The target is a bacterial ribosomal subunit interface protein.

Target sequence: MQINIKATKMQLTPKIKDYVQEKMDMLERYLGNIPVHNCDVEIGKSVGGQHCGEIYRAEVNLKVPGELLRVEKTEKDLVKAIDKVKDHLRMSIKKYKEKKITKKRKGNIARSEPDQGEN

Starting minibinder sequence: MEFSDVRRILRFLARRRNRSNRSAYRYGLRIIREFLNLAMLDEEYEDVSMAALSMLSRIDSLIERYLRDQSEENYRRLMRAIRRFLRRYRQ

All structures and outcomes described here are computed predictions, and none comes from measurement.

The first variant carries the binder change E46->D, and predicted binding is essentially unchanged. Either acidic side chain, in this loop position, only grazes target K15. Binder M50 loses its contact with that lysine at no evident cost, and the starting sequence remains the working design.

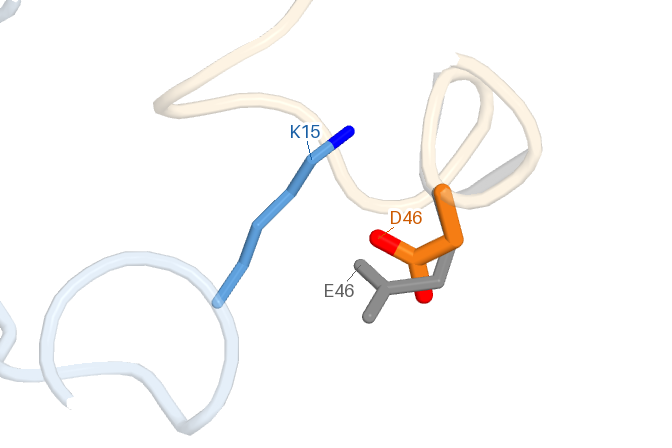
E46->D near target K15, with the old side chain in gray, the new one in orange and the target residue in blue. The close-ups each come from a single predicted structure, whose polar contacts are dashed; the text counts only contacts that most of the models share.

S57->F is strongly disfavored by the calculation. The serine, in helix 3 of the binder, forms a hydrogen bond with target D83. Phenylalanine cannot make this bond and may be too large for the site, although the variant cannot be placed on the target reliably enough to tell.

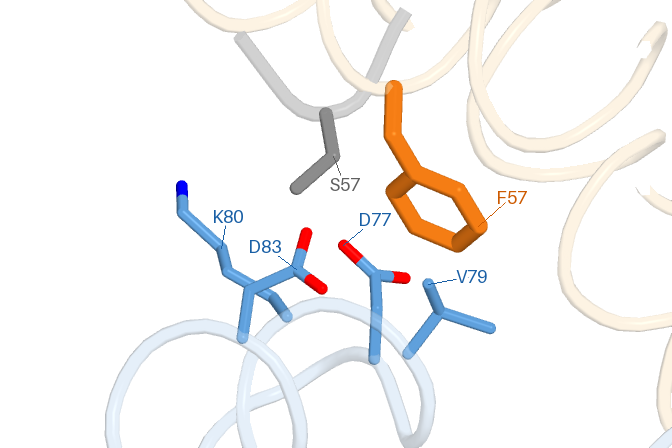
S57->F with target D77, V79, K80 and D83.

With Y45->D, the binder is much less likely to bind, by the model. Loop residue Y45 hydrogen-bonds through its backbone to target K15, and the variant has no well-defined binding mode. Aspartate has the same backbone atoms, so the contact alone does not explain the loss; tyrosine may help hold the loop in shape.

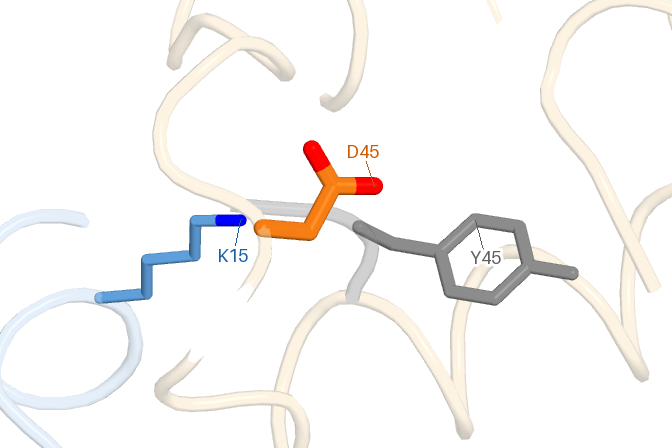
Y45->D beside target K15.

Predicted binding is weaker for N37->I. In helix 2, the asparagine hydrogen-bonds to the backbone of target K76 and rests against target D77. Isoleucine keeps the D77 contact but has no polar side-chain group, which suggests that the lost hydrogen bond matters.

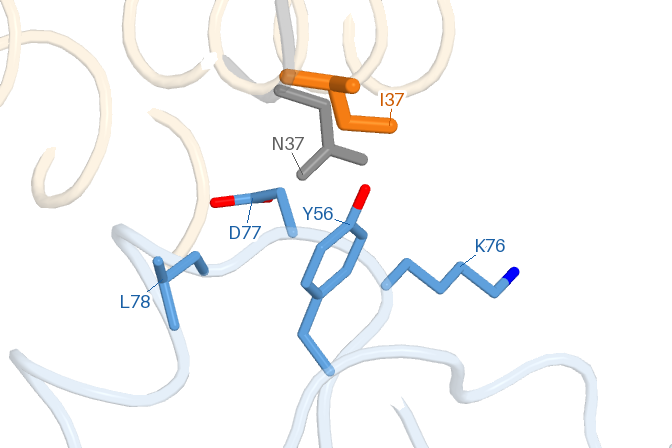
N37->I with target Y56, K76, D77 and L78.

The calculation strongly disfavors M40->G. The methionine reaches from helix 2 into a largely nonpolar patch formed by target I16, Y19, V79 and the side chain of K15. With glycine, no dependable complex emerges. Removing the side chain probably leaves this patch unfilled and may also loosen the helix.

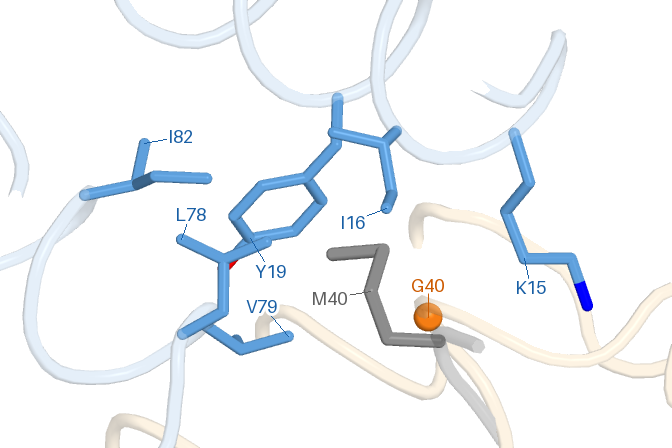
M40->G among target K15, I16, Y19, L78, V79 and I82.

S57->V makes the design less likely to bind, by the model. Valine lies against target V79 and D83 but cannot form the serine's hydrogen bond to D83, and binder M50 loses contact with target K15. The added nonpolar contact seems a poor exchange for a hydroxyl beside a carboxylate.

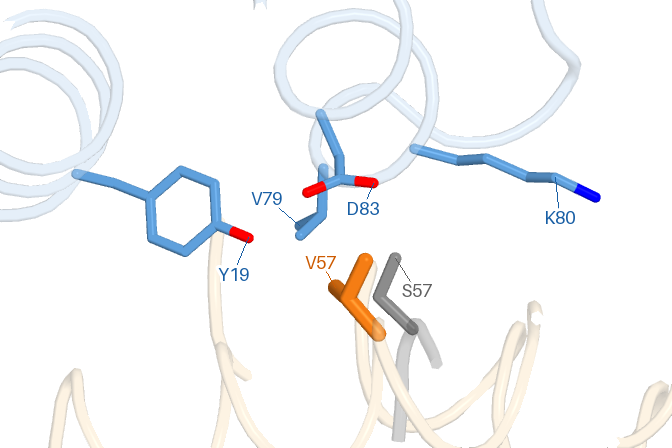
S57->V with target Y19, V79, K80 and D83.

For S54->R, predicted binding stays about level. This helix 3 position trades a hydrogen bond to target K23 for a salt bridge to target E22. Binder N37 also gains a hydrogen bond to the backbone of target L78, and binder L53 meets target K15. The new contacts bring no net benefit, and the change is not kept.

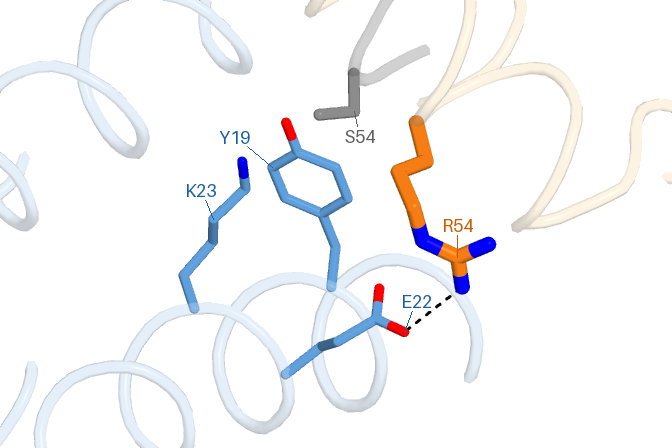
S54->R near target Y19, E22 and K23.

E46->K is neither favored nor disfavored by the calculation. Like glutamate, the lysine makes only marginal contact with target K15. Tolerance of a charge reversal suggests that this loop side chain contributes little to the interface.

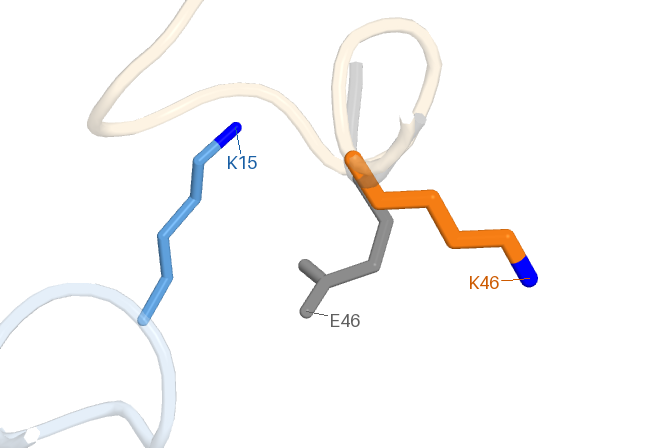
E46->K beside target K15.

The M50->G variant is about as likely to bind as the working design, by the model. Methionine in helix 3 lies across target K15, D18 and Y19, whereas glycine scarcely reaches Y19. The methionine's contacts therefore appear dispensable, in contrast to those of binder M40. The working design stays as it is.

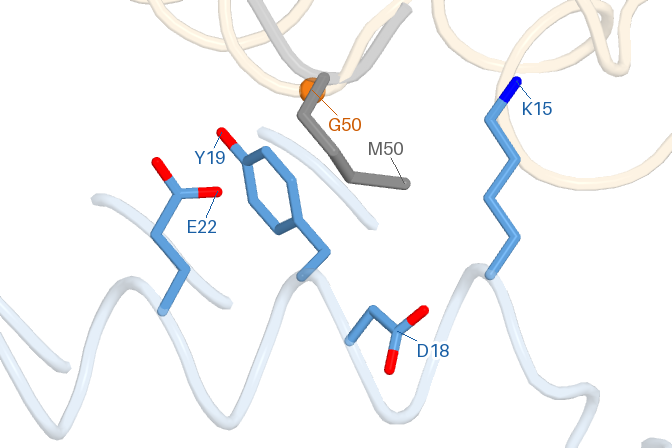
M50->G with target K15, D18, Y19 and E22.

L53->A gives much weaker predicted binding. The helix 3 leucine sits against target Y19, and with alanine the binder's placement becomes uncertain. A methyl group is probably too short to fill this space, whether leucine mainly serves the interface or supports the binder's own helices.

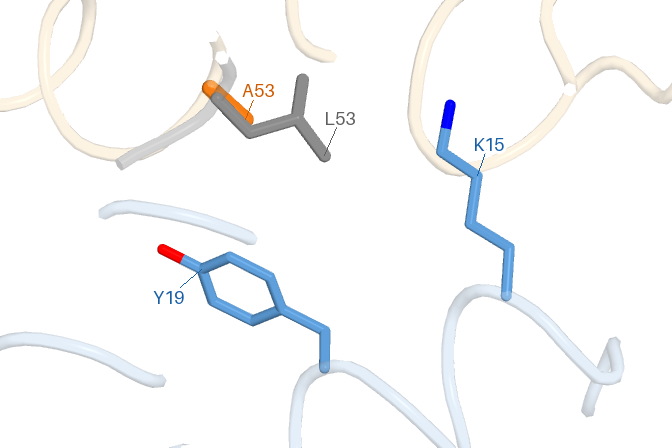
L53->A near target K15 and Y19.

M40->W is heavily disfavored by the calculation. The fit of methionine against target K15, I16, Y19 and V79 gives way to an unreliable complex. Together with the glycine result, this suggests a site that needs filling but cannot accommodate a broad, rigid indole ring.

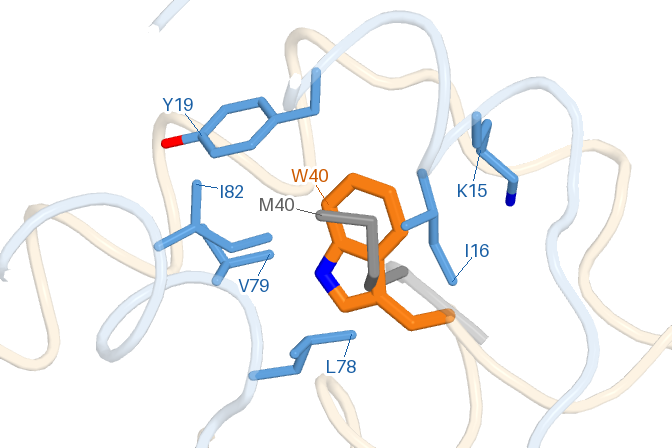
M40->W among target K15, I16, Y19, L78, V79 and I82.

By the model, L53->P leaves the design far less likely to bind. Leucine contacts target Y19, while the proline variant finds no settled arrangement on the target. Like alanine, proline lacks leucine's reach, and without a backbone NH it may also distort helix 3.

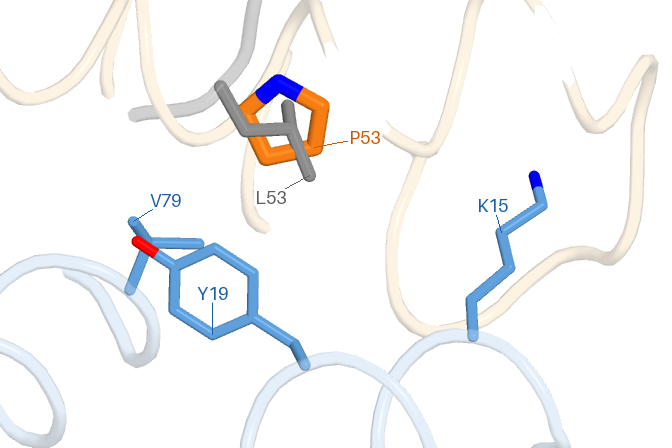
L53->P with target K15, Y19 and V79.

Predicted binding is much weaker with S57->N. Asparagine could in principle replace serine's hydrogen bond to target D83, but the model yields no trustworthy bound structure. Phenylalanine, valine and asparagine are all larger than serine, so the site seems to call for small size as well as polarity.

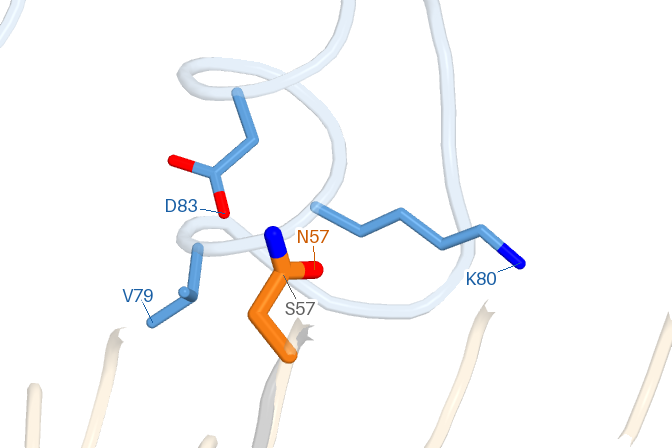
S57->N, superimposed on the working design's pose, with target V79, K80 and D83.

M50->N is favored by the calculation. Asparagine keeps contact with target K15 and Y19, gives up target D18, and adds a hydrogen bond to the K15 backbone. Binder L53 no longer rests on Y19. Since removing the methionine side chain alone is neutral, the new hydrogen bond is the likely source of the gain. This variant becomes the working design.

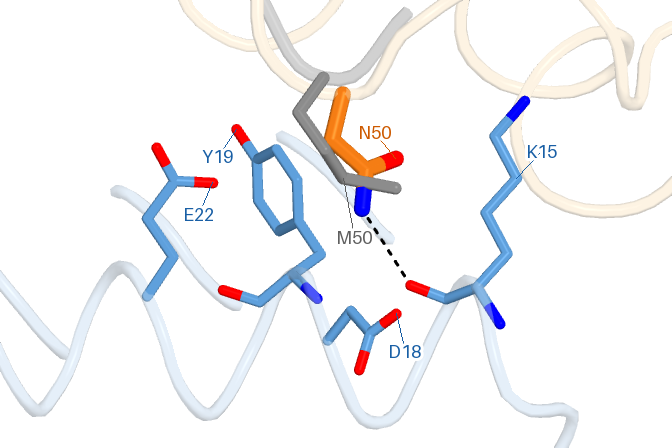
M50->N with target K15, D18, Y19 and E22.

Relative to the new working design, N50->Y has far weaker predicted binding. The amide that bonds to the backbone of target K15 is gone, and the complex is poorly defined. Because glycine and methionine are tolerated without that bond, crowding by the aromatic ring probably adds to the loss.

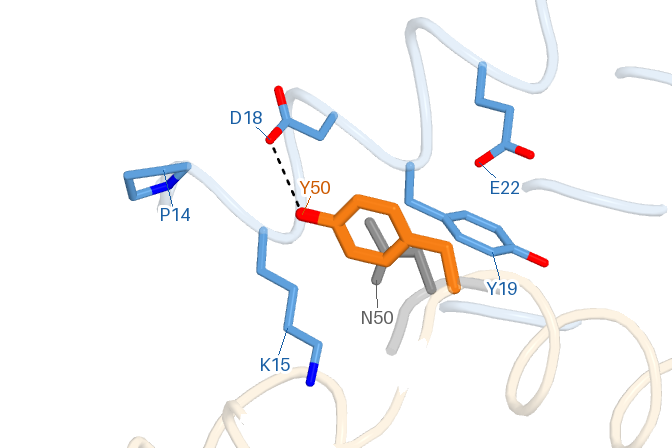
N50->Y with target P14, K15, D18, Y19 and E22.

E34->D makes no appreciable difference to predicted binding. Neither residue at this helix 2 position maintains contact with the target, so shortening the side chain while keeping its charge presumably leaves the interface undisturbed. Glutamate is retained.

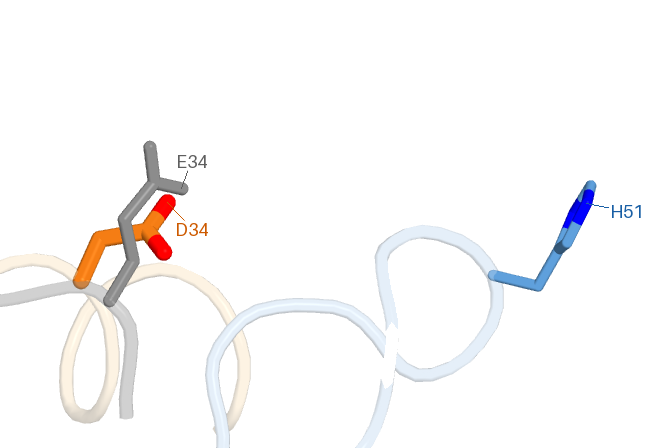
E34->D shown with target H51.

With R33->T, the design is more likely to bind, by the model. Arginine in helix 2 holds a positive charge close to target K80, whereas the short, neutral threonine nestles against target K76. Binder S54 also gains contact with target Y19, and binder E64 adds a salt bridge to target K84. Relief of charge repulsion is a plausible cause, alongside these new contacts. T33 joins N50 in the working design.

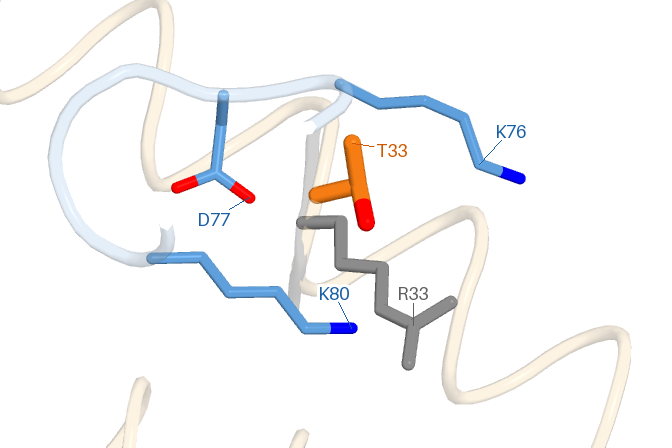
R33->T near target K76, D77 and K80.

The calculation strongly disfavors M40->L. Leucine retains methionine's contacts with target K15, I16, Y19 and V79 and also touches target L78. However, binder N50 loses its hydrogen bond to the K15 backbone, binder S54 leaves Y19, and binder T33 shifts from target K76 to D77. The branched side chain may seat the binder differently, disturbing interactions that the slender, flexible methionine allows.

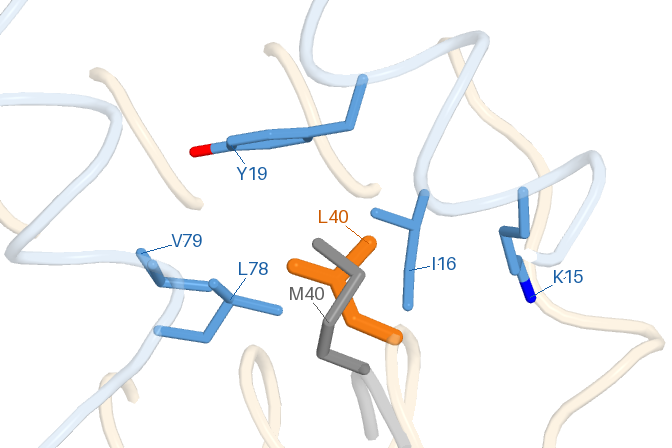
M40->L among target K15, I16, Y19, L78 and V79.

L41->M makes predicted binding much weaker. Leucine in helix 2 leans on target Y56, and the methionine variant cannot be positioned with confidence. Both side chains are nonpolar and similar in size, so the contacts do not explain so large an effect.

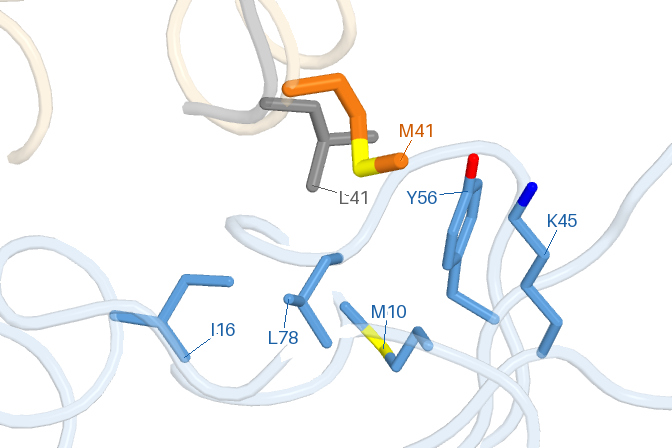
L41->M, superimposed on the working design's pose, with target M10, I16, K45, Y56 and L78.

The best design overall carries R33->T/M50->N. Its predicted binding is much stronger than that of the starting design, and its interface is modelled with confidence.

Final sequence: MEFSDVRRILRFLARRRNRSNRSAYRYGLRIITEFLNLAMLDEEYEDVSNAALSMLSRIDSLIERYLRDQSEENYRRLMRAIRRFLRRYRQ

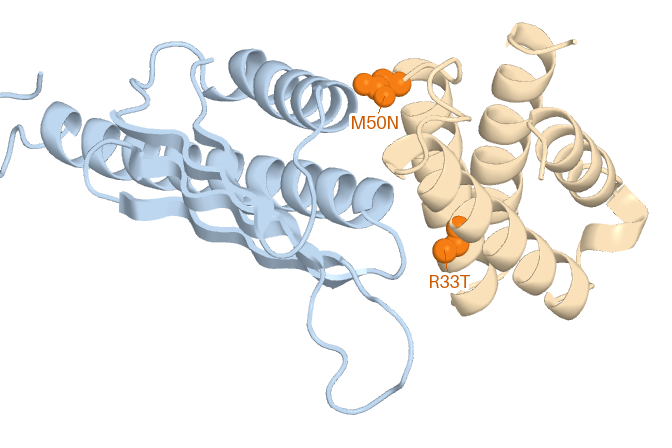
The whole final complex, with the target in pale blue, the binder in pale orange and the R33->T/M50->N side chains as orange spheres.

The predictions favor a binder that covers the target's nonpolar surface with closely fitted side chains from helices 2 and 3. Binder M40 is central, lying against target K15, I16, Y19 and V79, and glycine, leucine and tryptophan are all poor substitutes. Leucine is preferred at binder position 41, against target Y56, and at position 53, which meets target V79 in the final design. Binder L36 also contacts target D77 and V79, but is untested.

Around this core, the calculation favors compact polar side chains: binder N37 and N50 bond to the backbone of target K76 and K15, respectively, and binder S57 bonds to target D83. Target K15 is also held by the backbone of binder A39, Y45 and V48. Near target K76, K80 and K84, neutral threonine is preferred to arginine at binder position 33, while the untested binder residues D60 and E64 supply salt bridges. Binder positions 34, 46 and 54 tolerate the changes tried. Within the binder, the predictions argue against enlarging S57, removing the amide of N37, shortening L53 or replacing it with proline, and introducing methionine at 41, aspartate at 45 or tyrosine at 50.